# Design review: an antibody Fv against a Pseudomonas phage tail assembly chaperone

Target sequence: MSYAVRNDGQGWRAVSGPDNVGNDEWYCIGIPPDPVPSPLTKEELAATERSYRDQELARGVWLRDRHRDQTEIAMVTTLSADQFIQLLVHMQALRDWPQSADFPDANFRPVAPTWMAEHIS

Starting Fv, heavy and light chains: VH: EVQLVQSGAEVKKPGSSVKVSCKASGGTLSKYLISWVRQAPGQGLEWMGGYIPFFDVKNYAQKFQGRVTITADESTSTAYMELSSLRSEDTAVYYCARGAAIREGGTLRLTLALAYWGQGTLVTVSS VL: DIQMTQSPSSLSASVGDRVTITCRASQSISTYLNWYQQKPGKAPKLLIYDADSLQSGVPSRFSGSGSGTDFTLTISSLQPEDFATYYCQQTHSYPFTFGQGTKLEIK

This is the structural model for those sequences.
Amino acid sequence: MSYAVRNDGQGWRAVSGPDNVGNDEWYCIGIPPDPVPSPLTKEELAATERSYRDQELARGVWLRDRHRDQTEIAMVTTLSADQFIQLLVHMQALRDWPQSADFPDANFRPVAPTWMAEHIS
Amino acid sequence: EVQLVQSGAEVKKPGSSVKVSCKASGGTLSKYLISWVRQAPGQGLEWMGGYIPFFDVKNYAQKFQGRVTITADESTSTAYMELSSLRSEDTAVYYCARGAAIREGGTLRLTLALAYWGQGTLVTVSS
Amino acid sequence: DIQMTQSPSSLSASVGDRVTITCRASQSISTYLNWYQQKPGKAPKLLIYDADSLQSGVPSRFSGSGSGTDFTLTISSLQPEDFATYYCQQTHSYPFTFGQGTKLEIK
């Protein structure tokens, strides 16, 4: 069995020979490669990035609320003053993410402070 | 380059109040820690309090709680420190200072270290 | 409040000497410690932030180290302009307390 495989990896079709292969295809004898998924649309990427932003904001809210509660009762806070300010800056960057020129490119997401992974449970 | 310029020296009587101003040029105050630090003659540095206007984060050292108020006017890029019920032991040079931002692995971080300092304002409390 | 204790309170040294100043916190402050230099009649100047990070424009002969409760400022080869008073400051927890200072004098 021979196939015309799309150069973009998005699928293949059976063909009788190499003369039947289109411009954006290559001739394959044997088992063709599995298709790769279609790229997300702009709208799908934006929805993904808004969902990511909302989940990250939710992670931040309980940390912020705990710190404020601890401060209000004059308790030793779990976060340092520096960590708390880093958290507030990160949460603001997340709120601003959809307005960034780089949105919705996931490579340019606001980066969480390194210590946040240690405090997530 | 950020420059902090403070108001001039003041002579005050015990029991009165003083308000020292700190104007920023070449940068802003709004998203940064603004601290006030004082130094009595021949003595060390004493942190009085700090304020981050954008996040509305204020903290005062317990020694000054109830007597000190730190504010900012973002439209004029000016911070203020008001100290009330003055005593002779409040005679000191009063500094304003501002934190900075650094880039850490592609992320912007505010430092709480005081990168920029005003020239200081001498407040003398005498009868 | 977190107490910051500097040692020594004063120190005499010669140009070219290696100088070490220490700062001890009364409880762990992680790496949230800053070092400042102050000359008479002048505002303090930030040298080191976050224990070991050199502030822009500060000569590389200045270095910081430590974490937790014990911190060190080192000047690898003392210069004439380094004679000043040095302060540590913690920014882990409010209030952001300073050490009492270390006066570095020419021998």

The starting design sat on a helical stretch of the chaperone, from S80 to Q92. The heavy chain covered target I85, L88 and V89 with hydrophobic side chains and formed a salt bridge with D82, while the light chain gathered around target S80, A81 and D82. Numbering is sequential along each chain, not by an antibody scheme. All structures, and all verdicts on whether binding rose, fell or held, were computed rather than measured.

## Step 1: Heavy 54 and 108, light 32

After heavy F to A at position 54, heavy L to D at 108 and light Y to I at 32, predicted affinity fell far below that of the incumbent, the starting design. No reliable pose emerged. Heavy F54 had rested on target Q92, heavy L108 had grazed V89, and light Y32 had lain against S80 and D82. Losing both rings while adding a charge near a hydrophobic residue could all have contributed.

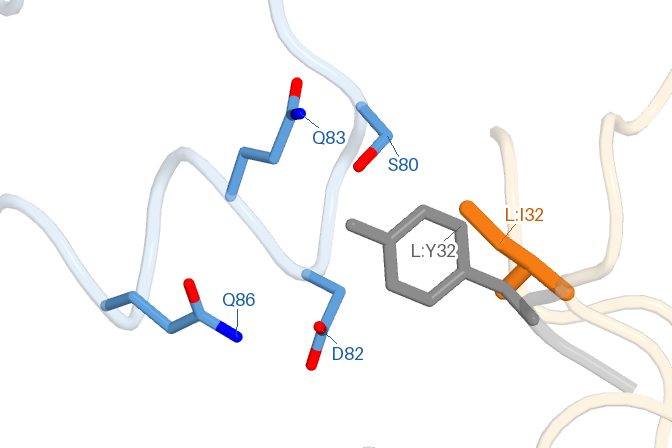
Light Y to I at position 32 beside target S80, D82, Q83 and Q86, with the old side chain gray, the new one orange and the target blue. Dashes in these pictures mark polar contacts in a single prediction; the text goes by what most predictions agree on, which may be fewer bonds.

## Step 2: Heavy 57 and 110, light 32

The variant with heavy V to T at position 57, heavy L to R at 110 and light Y to F at 32 was a far worse predicted binder than the incumbent. It could not be placed with confidence. Heavy V57 and L110 had both touched target I85, and L110 also V89, a surface that probably suits neither a hydroxyl nor a charge. The light swap also removed a hydroxyl near target S80.

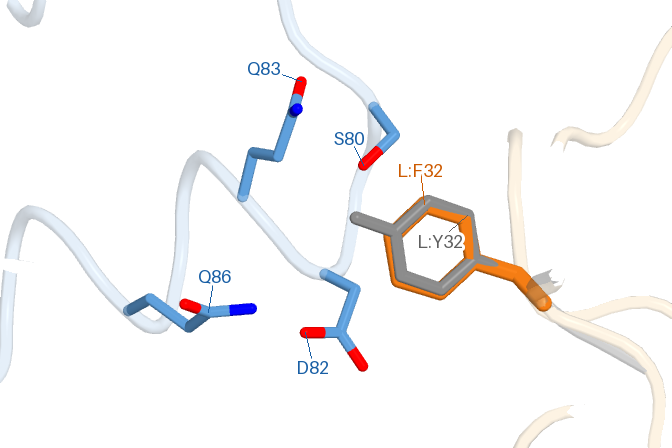
Light Y to F at position 32, overlaid on the earlier pose, near target S80, D82, Q83 and Q86.

## Step 3: Heavy 52, light 94

Heavy I to T at position 52 with light Y to L at 94 gave a much weaker modelled binder than the incumbent, with an uncertain pose. Heavy I52 had leaned on target I85 and light Y94 on A81. Both replacements were smaller and may have left those residues poorly covered.

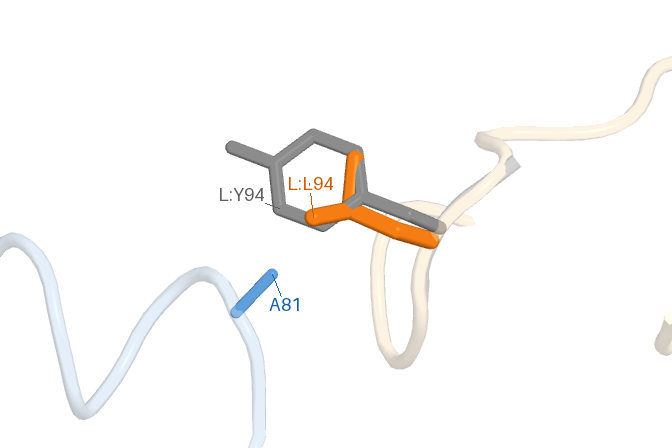
Light Y to L at position 94, overlaid on the earlier pose, near target A81.

## Step 4: Light 32, 92 and 96

After the light swaps Y to L at position 32, H to Y at 92 and F to S at 96, the model showed a loss in affinity relative to the incumbent and no dependable pose. Light Y32 had contacted target S80 and D82, H92 had touched S80 and made a backbone hydrogen bond to A81, and F96 had covered A81. Thinning this aromatic cluster was a plausible cause.

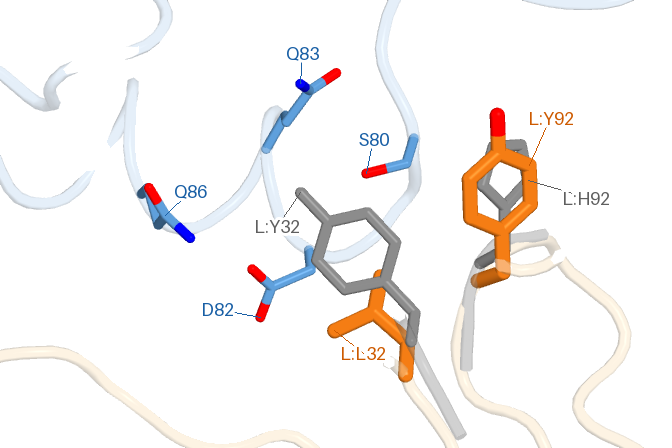
Light Y to L at position 32 and H to Y at 92, near target S80, D82, Q83 and Q86.

## Step 5: Heavy 109

The variant with heavy R to D at position 109 was predicted to bind far worse than the incumbent, and no trustworthy pose was found. Heavy R109 had formed the salt bridge with target D82 and lain along Q86. Aspartate presumably turned that attraction into repulsion, and this swap alone was enough to cause the loss.

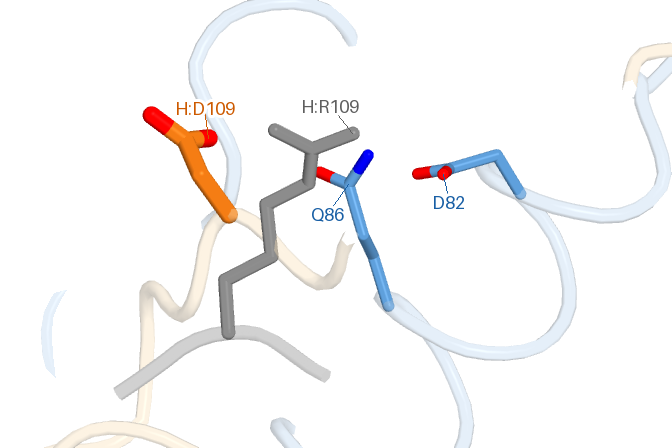
Heavy R to D at position 109, overlaid on the earlier pose, near target D82 and Q86.

## Step 6: Heavy 107

Heavy T to R at position 107 produced a stronger predicted binder, which became the incumbent. Threonine had only brushed target V111, whereas arginine lay against both V111 and P113, in a loop beside the helical site. With no salt bridge appearing, the benefit probably came from reach, as the long side chain laid itself across nonpolar residues.

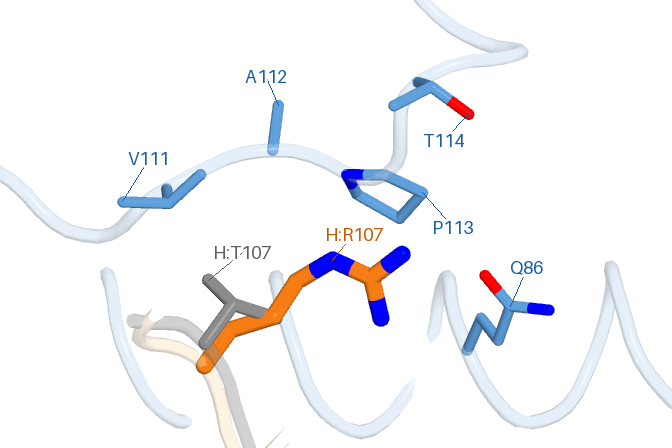
Heavy T to R at position 107, near target Q86, V111, A112, P113 and T114.

## Step 7: Heavy 108 and 112

After heavy L to F at position 108 and L to Y at 112, computed affinity dropped far below the incumbent's and the pose became unreliable. Heavy L108 had by then settled against target V89, and heavy L112 against A81 and D82. One or both rings may have been too bulky for spaces that leucine fitted.

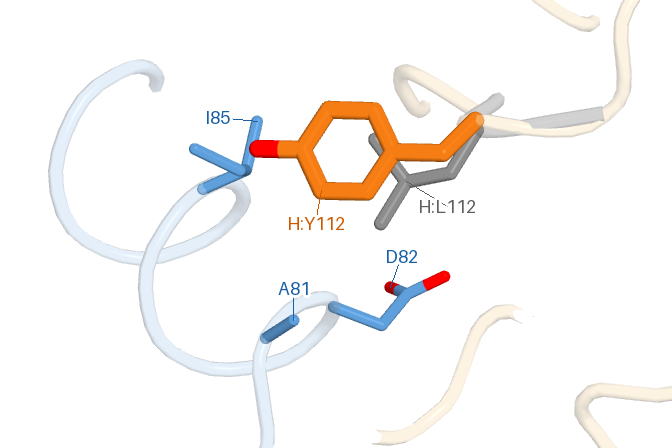
Heavy L to Y at position 112, overlaid on the earlier pose, near target A81, D82 and I85.

## Step 8: Heavy 54, light 96

The variant with heavy F to L at position 54 and light F to K at 96 was a far worse modelled binder than the incumbent, without a well-defined pose. The rings had met target Q92 and A81, respectively. Leucine offered Q92 no flat face, and lysine likely put a charge against a methyl group that could not compensate it.

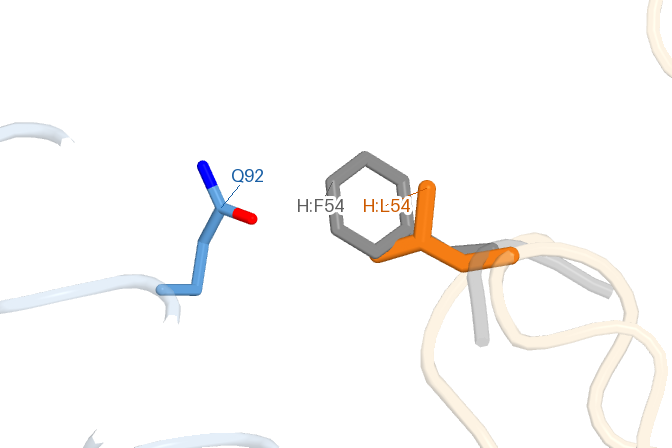
Heavy F to L at position 54, overlaid on the earlier pose, near target Q92.

## Step 9: Heavy 30, light 91

Heavy S to N at position 30 with light T to F at 91 gave a stronger predicted binder, and both swaps entered the incumbent. Heavy 30 made no lasting target contact in either form. Light T91 had skimmed target A81 and D82, whereas F91 pressed against D82. Nearby, light Y32 gained a hydrogen bond to target S80, heavy L112 reached I85, and light D50 no longer sat close to the similarly charged D82. The ring may have filled a gap and reseated the interface, though it was never tested alone.

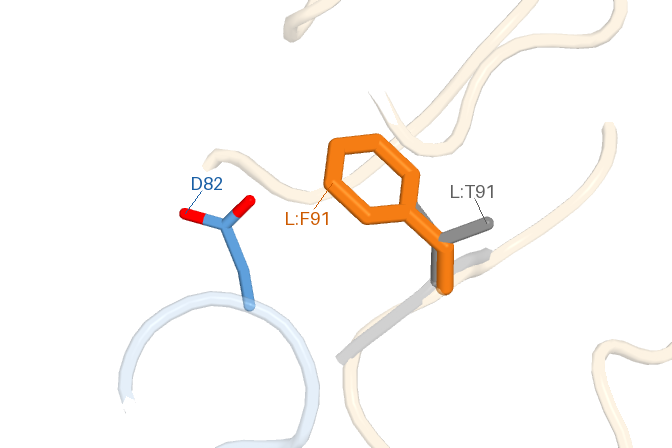
Light T to F at position 91, near target D82.

## Step 10: Heavy 33 and 58, light 92

After heavy L to F at position 33, heavy K to L at 58 and light H to L at 92, predicted affinity rose, and this variant became the incumbent. Neither heavy position touched the target consistently, before or after. Light L92 kept the backbone hydrogen bond to target A81 but gave up the contact with S80. Heavy V57 also lost its hold on target I85, as did heavy R109 on Q86. These contacts did not explain the gain.

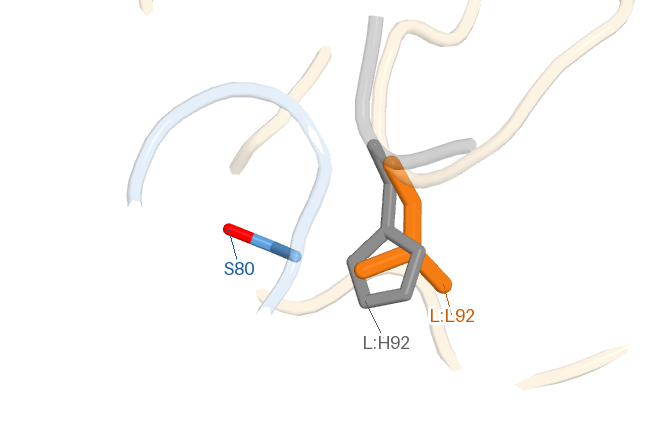
Light H to L at position 92, near target S80.

## Step 11: Heavy 55 and 110, light 91

The variant with heavy F to I at position 55, heavy L to M at 110 and light F to R at 91 was expected to bind far worse than the incumbent. Its placement was uncertain. Heavy F55 had spanned target L88, V89 and Q92, and heavy L110 had bridged I85 and V89, so shape may have mattered as well as hydrophobicity. Light R91 offered a charge complementary to target D82, but may not have fitted where the ring had sat.

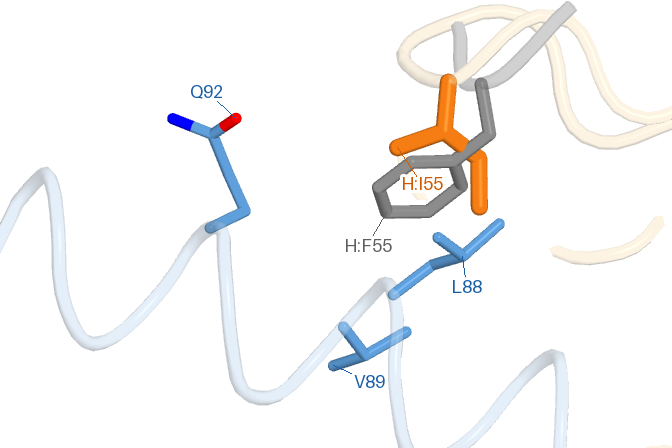
Heavy F to I at position 55, near target L88, V89 and Q92.

## Step 12: Heavy 107 and 110, light 32

Heavy R to K at position 107, heavy L to R at 110 and light Y to D at 32 made a much weaker predicted binder than the incumbent. Heavy K107 kept target V111 but lost P113. Heavy R110 left I85 and only grazed D82 and V89, while light D32 lost the hydrogen bond to S80 and the contact with D82. Heavy L112 also came off target I85. Heavy V57 and R109 regained their contacts with target I85 and Q86, apparently too little to compensate.

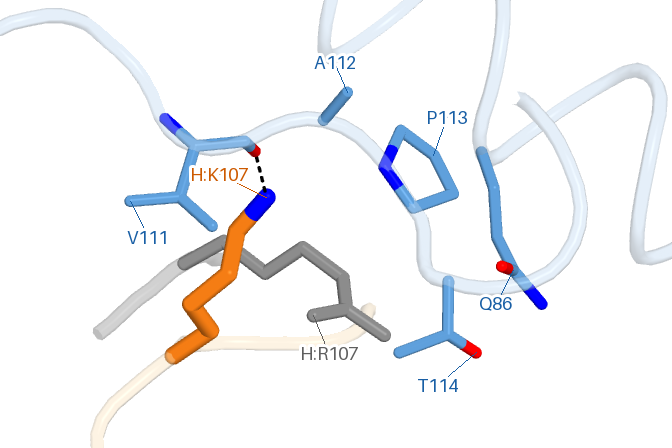
Heavy R to K at position 107, near target Q86, V111, A112, P113 and T114.

## Step 13: Heavy 57 and 112, light 32

After heavy V to T at position 57, heavy L to I at 112 and light Y to F at 32, modelled affinity fell far below the incumbent's. The Fv adopted a different pose. Heavy T57, whose valine had grazed target F84 and L88, now hydrogen-bonded to target D54. Heavy I112 lay against target Q55, which light F32 only brushed. These conservative swaps may have loosened the original site, since phenylalanine lacked the hydroxyl to bond with S80 and isoleucine branched differently from the leucine covering A81, D82 and I85.

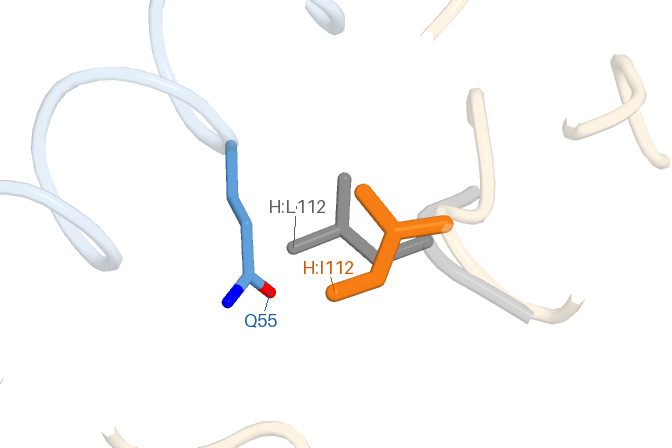
Heavy L to I at position 112 near target Q55, with the old binder overlaid on the new pose.

## Step 14: Heavy 106

The variant with heavy G to I at position 106 was a far worse predicted binder than the incumbent and yielded no credible pose. Glycine had scarcely touched target V111, so lost contact explained little. More likely, CDR-H3 needed a backbone shape that a branched residue resisted.

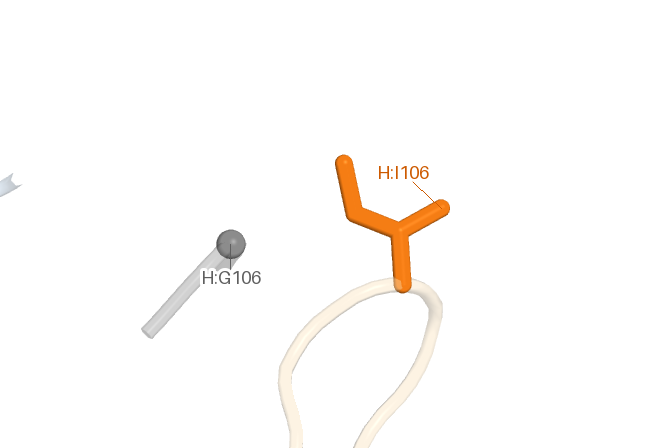
Heavy G to I at position 106, overlaid on the earlier pose, with no target residue close enough to be drawn.

## What this target wants

The design from step 10 was the best overall, with a confidently modelled interface and far better predicted binding than the start. It carried heavy N30, F33, L58 and R107, and light F91 and L92.

Final Fv: VH: EVQLVQSGAEVKKPGSSVKVSCKASGGTLNKYFISWVRQAPGQGLEWMGGYIPFFDVLNYAQKFQGRVTITADESTSTAYMELSSLRSEDTAVYYCARGAAIREGGRLRLTLALAYWGQGTLVTVSS VL: DIQMTQSPSSLSASVGDRVTITCRASQSISTYLNWYQQKPGKAPKLLIYDADSLQSGVPSRFSGSGSGTDFTLTISSLQPEDFATYYCQQFLSYPFTFGQGTKLEIK

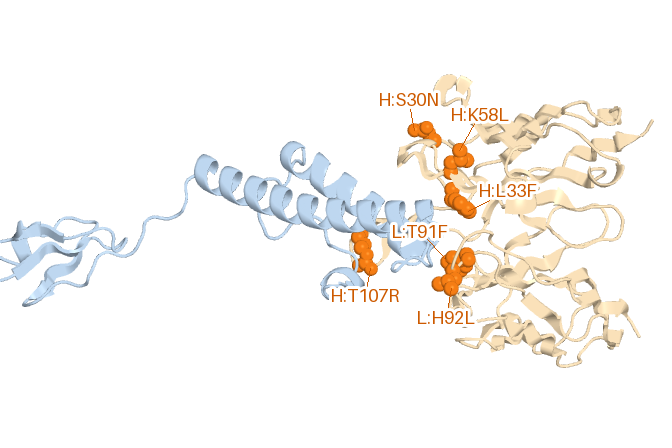
The final complex, with the target pale blue, the binder pale orange and side chains that differ from the start as orange spheres.

The predictions favored close-fitting hydrophobic cover for target I85, L88, V89 and Q92, supplied by heavy I52, F54, F55, L108, L110 and L112. Around target S80, A81 and D82, they favored the aromatic light residues Y32, F91, Y94 and F96, with Y32 hydrogen-bonding to S80 and the backbone of light 92 to A81. Most of these preferences rested on combined swaps and remained tentative.

The clearest support, from single swaps, was for heavy R109 opposite target D82, heavy R107 reaching target V111 and P113, and glycine at heavy 106. The predictions argued against an acid facing D82, charges on the hydrophobic patch, larger rings in place of the CDR-H3 leucines and bulk at heavy 106. Every variant that replaced light Y32 also fared worse, so they favored leaving that tyrosine in place.